Engineer: Which surface does this 73-residue minibinder cover on its target, a Brevundimonas protein containing an archaeal/bacterial peptidase C-terminal domain?

Target: MNYVTILAVATLGLAACSPSPSEPAAPAAEAPAAAPVAPAPSQAAVLPAVDMTAAKARVTPETTVEAVTLSGDGETTVTGEVRGYEAPAYVIPVAAGQTLKVTFKPGNTNLYMNVFDVADQGVAAHRGDVDGEDAVIQVQADGTYMIQPYQVRATARRGEAGSYSIVISRTSR

Starting binder: QERLPGADIQVYQGQFVVIDGKQYPILRIDFDEENLTEIYFIEIDGKRYAVVAPDEDSDEEPYIRPLEESELQ

Modelled complex:
């Protein structure tokens, strides 16, 4: 109930011009109680360490594995290049209950991305050649996800290069 | 090199090969230009093997074989 007085505010001096009478505050007045803005970025405070060892065990020894720093719920963009059979891999720590969104923006039609939970010995969480360019992952347990760009065999075997960007967000909802 | 018998093989390029439901990380990739095949090197129980992936237009399935002499390092 403490929030009832938010409007403490006043009542908000709104209507700055309207005398306050009492106009029962326009009924707009009783907006739904503001969500409690608890200082609880509590969810953001508990991310696991990146499991770099598990990530590196999933790629060739020459593959660069880079941790991506995300701040808040905003989007972060990384850019890179696939060359031949090689590309950087990107790792992101996640906590249970978060949503991880990854949007792949290929510079040509031969580039794709896979997304893996590094602890999952089974299938990819997202296969770009089947599931498309937009990955939306509902995180069920604390862990590390890895984003791996690649190109199709025909261009890889020719040693072709292709650039991409990847837009990443991790939200608590 | 003589093919090993009866394996169910699926390749995730650049990451791993699934053989009979188990994942094996790809350690190296070579391309055989003559046959238009990729050769993915993996390790099973400390021993290295080659997984040969025929061209996508081929009706042949991927198979696994021991390393050839030229592939030993």
């Amino acid at each position: 109930m403490n929030y009832v007085t938010i409007l403490a505010v006043a009542t908000l001096g709104l209507a700055a011009c309207s005398p306050s009478p009492s106009e029962p505050a326009a009924p707009a007045a009783e907006a739904p109680a503001a969500a409690p803005v608890a200082p609880a970025p509590s969810q953001a405070a508990v991310l696991p360490a990146v499991d770099m060892t598990a990530a590196k065990a999933r790629v060739t020894p020459e593959t660069t594995v880079e941790a991506v720093t995300l701040s808040g719920d905003g989007e972060t963009t990384v850019t890179g290049e696939v060359r031949g059979y090689e590309a950087p891999a990107y790792v992101i720590p996640v906590a249970a209950g978060q949503t991880l969104k990854v949007t792949f923006k290929p510079g040509n039609t031969n580039l794709y991305m896979n997304v893996f939970d590094v602890a999952d010995q089974g299938v990819a969480a997202h296969r770009g050649d089947v599931d498309g360019e937009d990955a939306v992952i509902q995180v069920q347990a604390d862990g590390t996800y890895m984003i791996q760009p690649y190109q199709v065999r025909a261009t890889a075997r020719r040693g072709e290069a292709g650039s991409y960007s990847i837009v990443i967000s991790r939200t608590s909802r | 090199q003589e093919r090993l018998p009866g394996a169910d093989i699926q390749v995730y390029q650049g990451q791993f090969v699934v053989i009979d439901g188990k994942q094996y990380p790809i350690l190296r990739i070579d391309f055989d230009e003559e046959n238009l095949t990729e050769i993915y090197f993996i390790e099973i129980d400390g021993k290295r093997y080659a997984v040969v992936a025929p061209d996508e237009d081929s009706d042949e399935e991927p198979y696994i074989r021991p390393l050839e002499e030229s592939e030993l390092q």

Analyst: It spans target strands and loops around F116 and Q121, reaching Y85 and the helical arginines R153 and R157. All structures and outcomes here are computed, not measured.

Engineer: The opening round makes the binder replacements Q10K, Y12F, F31Y and E38M. Q10 grazes target R127, Y12 rests against it, and F31 meets target R157. E38 hydrogen-bonds to target Y85 and forms salt bridges with R153 and R157. Could these weaken predicted binding?

Analyst: Yes, greatly. No reliable pose emerges. Methionine cannot form those salt bridges, though any of the four replacements could contribute.

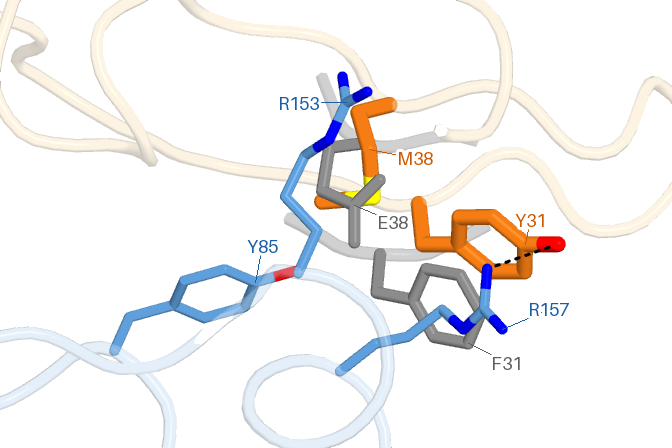
E38M and F31Y beside target Y85, R153 and R157, with old side chains gray, new ones orange and target residues blue. Only one of the repeated predictions is pictured each time, with dashes for its possible hydrogen bonds; the text counts only contacts that most of the models share.

Engineer: Next come F16H, P25E, I26V and E38R. F16 touches target F116, while P25 and I26 skim target A57, V59 and T60. Stronger or weaker?

Analyst: Far weaker, as predicted, with no trustworthy placement. Arginine at 38 would face two target arginines, so repulsion is plausible.

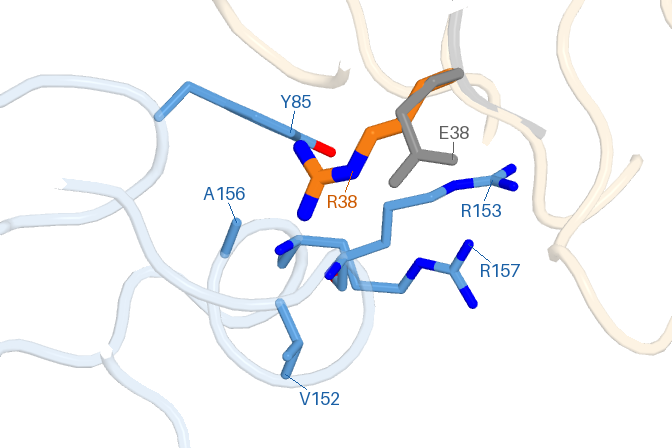
E38R, laid onto the earlier pose, near target Y85, R153 and R157.

Engineer: Do Q23N, I26A, T37V and Y40F sacrifice binding? Q23 hydrogen-bonds to the backbone of target Q121 and G122. I26 brushes target V59 and T60, Y40 brushes R153, and T37 has no lasting contact.

Analyst: No, predicted strength improves, making this the best design so far. The pose shifts: N23 pairs backbones with target Q121, Q13 trades target Y85 and Q151 for V152, and P25 reaches target R58. No single replacement can take the credit.

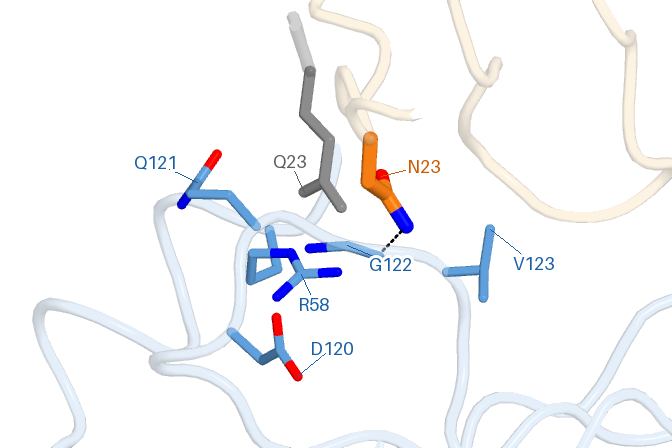
Q23N near target R58, Q121 and G122.

Engineer: Could G6N, N23Q, E38D and E68Y weaken it? N23 holds target Q121, E38 holds target Y85 and R153, and the others make no stable contact.

Analyst: Unlikely; predicted binding stays similar, so none is kept. In a shifted pose, D38 bridges target R153 and R157 but loses Y85, while Q23 adds a hydrogen bond to target R58. Keeping the negative charge may matter.

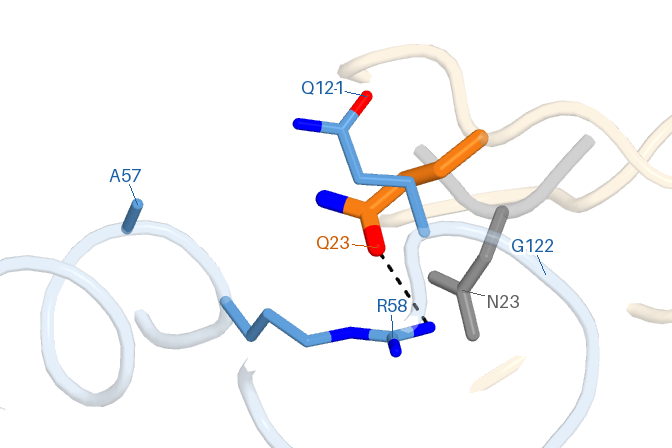
N23Q near target R58 and Q121.

Engineer: What about E38P and A53L? Both old residues bind target R153, A53 through its backbone. Stronger or weaker?

Analyst: Much weaker in the prediction, with no dependable pose. Proline removes the acid and could disrupt its strand.

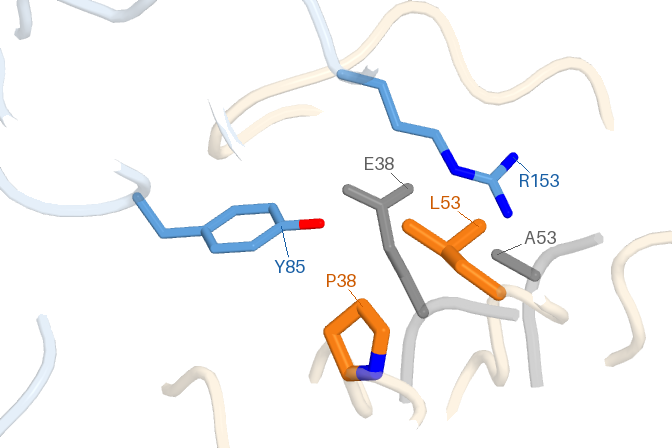
E38P and A53L beside target Y85 and R153.

Engineer: Do F16R, L27I, F31Y and E56D cost strength? F16 touches target N114, L27 grazes T60 and P61, F31 meets Y85 and R157, and E56 meets R153.

Analyst: No, computed strength is preserved, but they are not adopted. R16 hydrogen-bonds to the backbone of target A57 and V59, Y31 to target R157, and D56 pairs with target R153. Contacts lost as the pose moves may offset these.

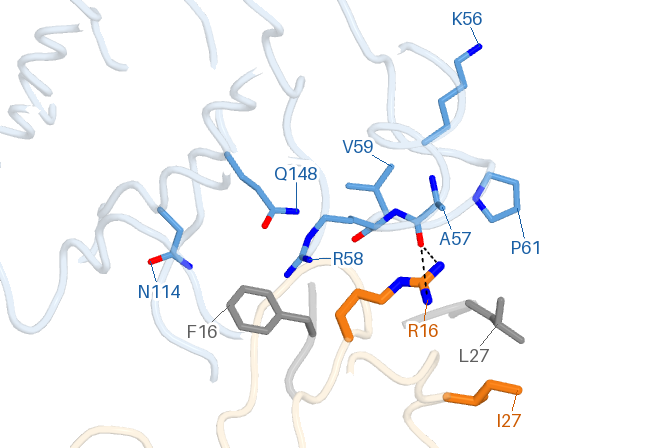
F16R and L27I near target A57, R58, V59 and P61.

Engineer: Could N23I with E38D weaken the interaction? N23 binds the backbone of target Q121, and E38 binds target Y85 and R153.

Analyst: Yes, it is predicted to weaken. I23 keeps that bond and adds target F116 and V123, and D38 reaches both arginines. However, A53 loses its bond to target R153, which may outweigh the gains.

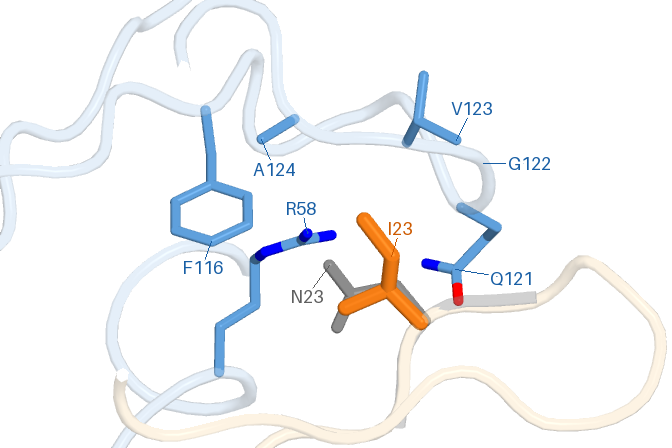
N23I near target F116, Q121 and V123.

Engineer: Now Y12V and E38N. Y12 hydrogen-bonds to target R127, and E38 pairs with target R153. Stronger or weaker?

Analyst: Predictions say far weaker, and cannot place the binder reliably. Asparagine is polar but uncharged, suggesting polarity is not enough, although losing the tyrosine may also hurt.

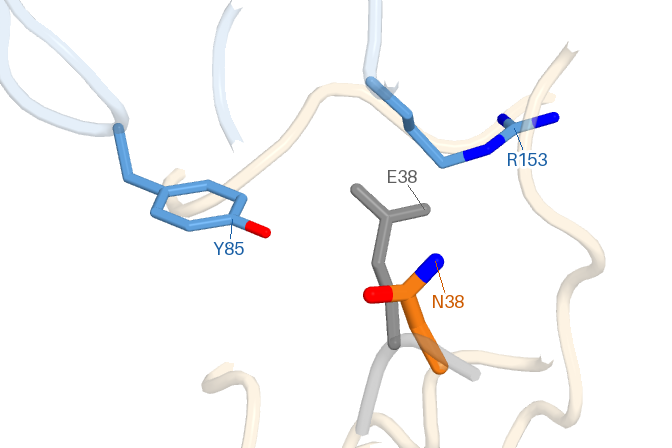
E38N beside target Y85 and R153.

Engineer: Do E38R and P54A sacrifice strength? E38's side chain and P54's backbone both hold target R153.

Analyst: Yes, predicted strength falls sharply, with no credible pose. Alanine can still offer a backbone bond, so charge reversal is the likelier cause.

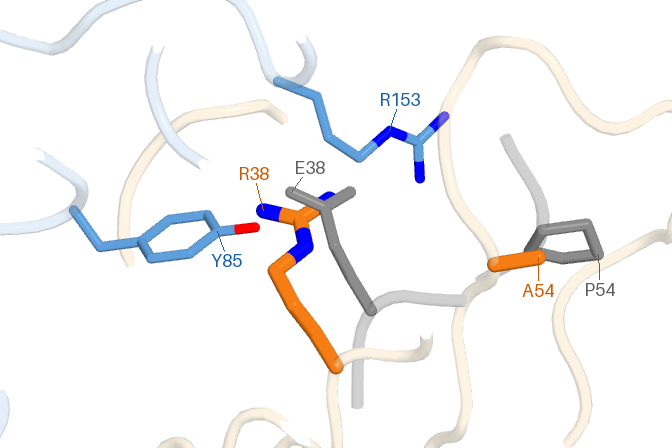
E38R and P54A beside target Y85 and R153.

Engineer: Could Q15N, N23I, F31Y and E38D weaken binding? The old residues touch target Q148, Q121, R157 and R153 respectively, and the last two also meet Y85.

Analyst: Unlikely; it should stay similar in the model, and nothing carries forward. N15 hydrogen-bonds to the backbone of target Y85, I23 meets target F116, and D38 bridges both arginines. Q15N, F31Y or both apparently offset the earlier cost of N23I with E38D.

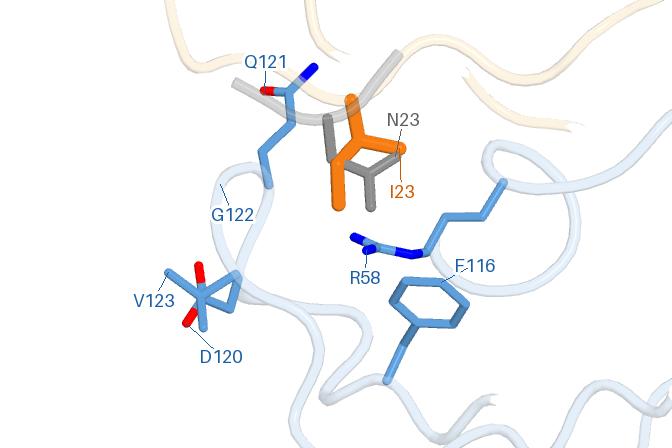
N23I near target F116, Q121 and G122.

Engineer: Take Y12F, K22R, F31E and E38D. Y12 bonds to target R127, K22 grazes Q121, F31 lies against Y85 and R157, and E38 holds Y85 and R153. Stronger or weaker?

Analyst: Predicted to be far weaker. F12 loses the hydrogen bond, E31 scarcely reaches the target, and D38 bridges only R157. A53 also lets go of target R153. A second acid seems a poor substitute for the ring at 31, though that is not isolated.

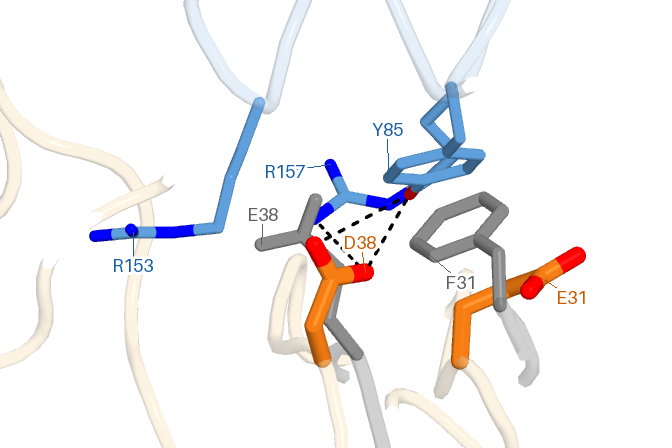
E38D and F31E near target Y85, R153 and R157.

Engineer: Do Q10E, Q15N, A26S and D30E give up strength? Q15 touches target Q148, A26 skims V59 and T60, and the others lack persistent contacts.

Analyst: No, computed binding improves, and this becomes the best design so far. The new side chains make little contact, but Q13 gains target N114 and D129, and F16 meets target F116. The benefit may be indirect.

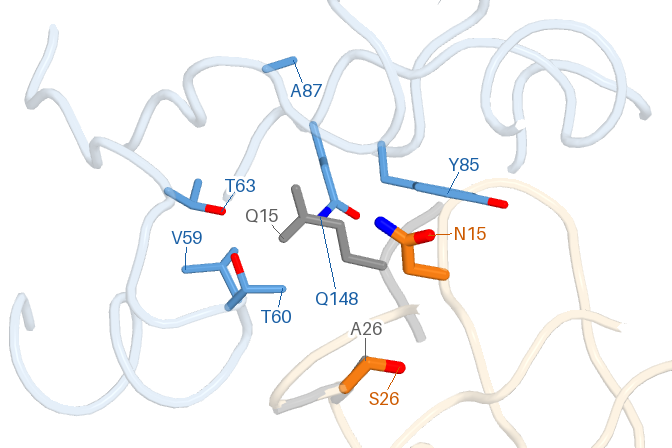
Q15N and A26S near target V59, T60, Y85 and Q148.

Engineer: Could Y12Q, Q13F, N23R and P54D weaken it? Y12 rests on target R127, N23 bonds to R58 and Q121, and P54 to R153. Q13 touches several target residues, including V152, and hydrogen-bonds to the backbone of R153.

Analyst: Yes, the prediction is weaker. R23 gains backbone partners and D54 keeps its bond, but Q12 hardly reaches target R127, and F13 loses target V152 and R153. A ring cannot supply glutamine's hydrogen bond, which may contribute.

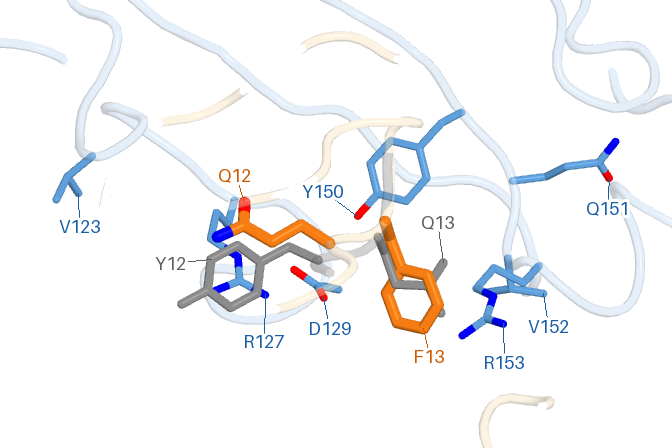
Q13F and Y12Q near target R127, D129, Y150 and R153.

Engineer: And F31Y with A53V? F31 meets target R157, and A53's backbone binds target R153. Stronger or weaker?

Analyst: Neither; the predictions are about equal, so the pair is dropped. Y31 keeps its contact, suggesting either ring fits. V53 only brushes target R153, so losing that bond is not always costly.

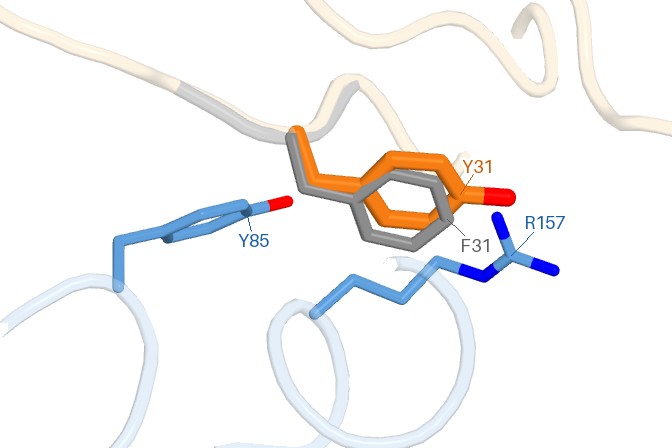
F31Y beside target Y85 and R157.

Engineer: Do L27A, I29Y, E38L and D55E sacrifice strength? L27 grazes target T60 and P61, I29 touches Y85, and E38 and D55 form salt bridges with R153 and R157 respectively.

Analyst: Yes, predicted binding drops steeply. Y29 still meets target Y85 and L38 still touches target R153, but both salt bridges vanish, as do the Q13 and A53 bonds to R153. Nonpolar contact probably cannot replace that network.

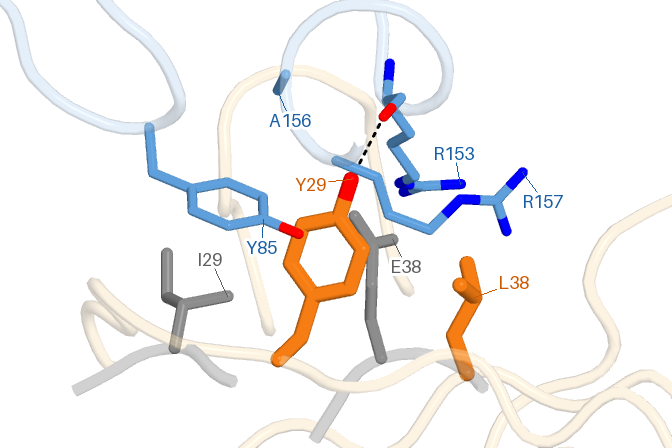
E38L and I29Y near target Y85, R153 and R157.

Engineer: Could Q13L, S26L, L27V and E56L weaken binding? Q13 bonds to the backbone of target R153, E56 skims that residue, and S26 and L27 lightly touch target T60.

Analyst: Yes, modelled binding weakens. L26 settles against target T60, but L56 makes no lasting contact, and L13 loses target V152 and the bond to R153. This again hints that position 13 needs its amide.

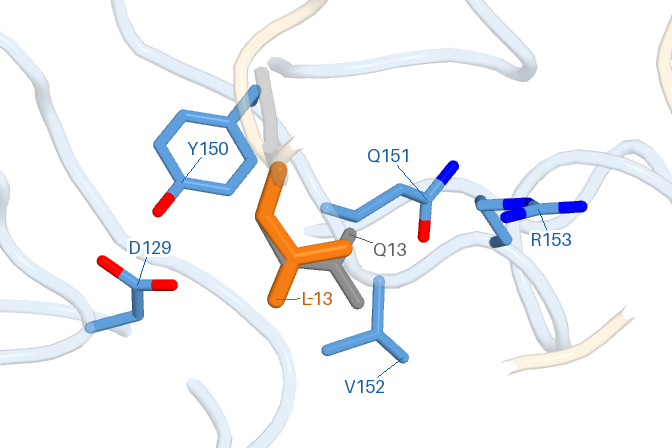
Q13L near target D129, Y150, V152 and R153.

Engineer: Consider A7V and I42V, where neither old residue consistently touches the target. Stronger or weaker?

Analyst: Stronger, by prediction, so both are kept. Neither valine engages the target, though N23 adds a bond to target Q121 and P25 meets target V59. The contacts do not explain how the replacements bring that about.

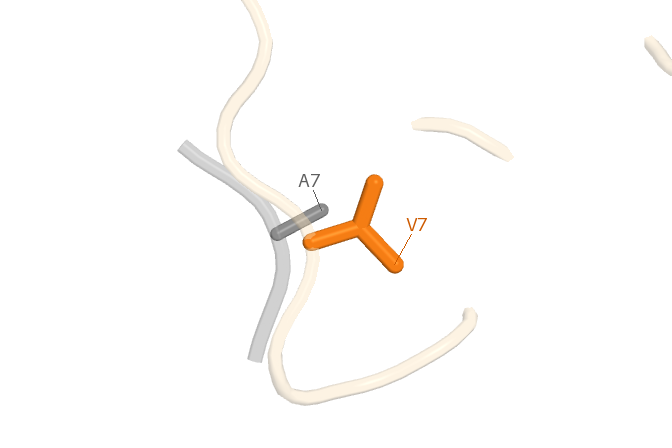
A7V, with no target residue close enough to draw.

Engineer: Which design is best overall?

Analyst: That one, with a confidently modelled interface and far better predicted binding than the start. It carries A7V, Q10E, Q15N, Q23N, I26S, D30E, T37V, Y40F and I42V.

Final binder: QERLPGVDIEVYQGNFVVIDGKNYPSLRIEFDEENLVEIFFVEIDGKRYAVVAPDEDSDEEPYIRPLEESELQ

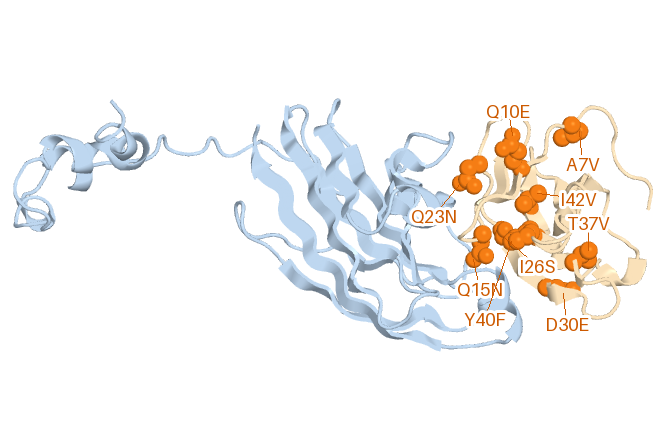
The final complex, target pale blue and binder pale orange, with side chains that differ from the start as orange spheres.

Engineer: What does this target want from a binder?

Analyst: The predictions favor an acid at binder position 38, preferably glutamate, facing target Y85, R153 and R157. Aspartate gives mixed results, and every variant without an acid there fares far worse, although always alongside other replacements. Around it, D55 pairs with target R157, an aromatic ring at 31 lies against that arginine, I29 meets target Y85, and the backbone at 53 and 54 holds target R153.

They also favor tyrosine at 12 against target R127 and glutamine at 13 bonding to the backbone of target R153. F16 covers target F116 and V123, and N23 binds target R58 and Q121, though both positions tolerate some change. They disfavor neutral or positive residues at 38, an acid at 31, and nonpolar residues at 13.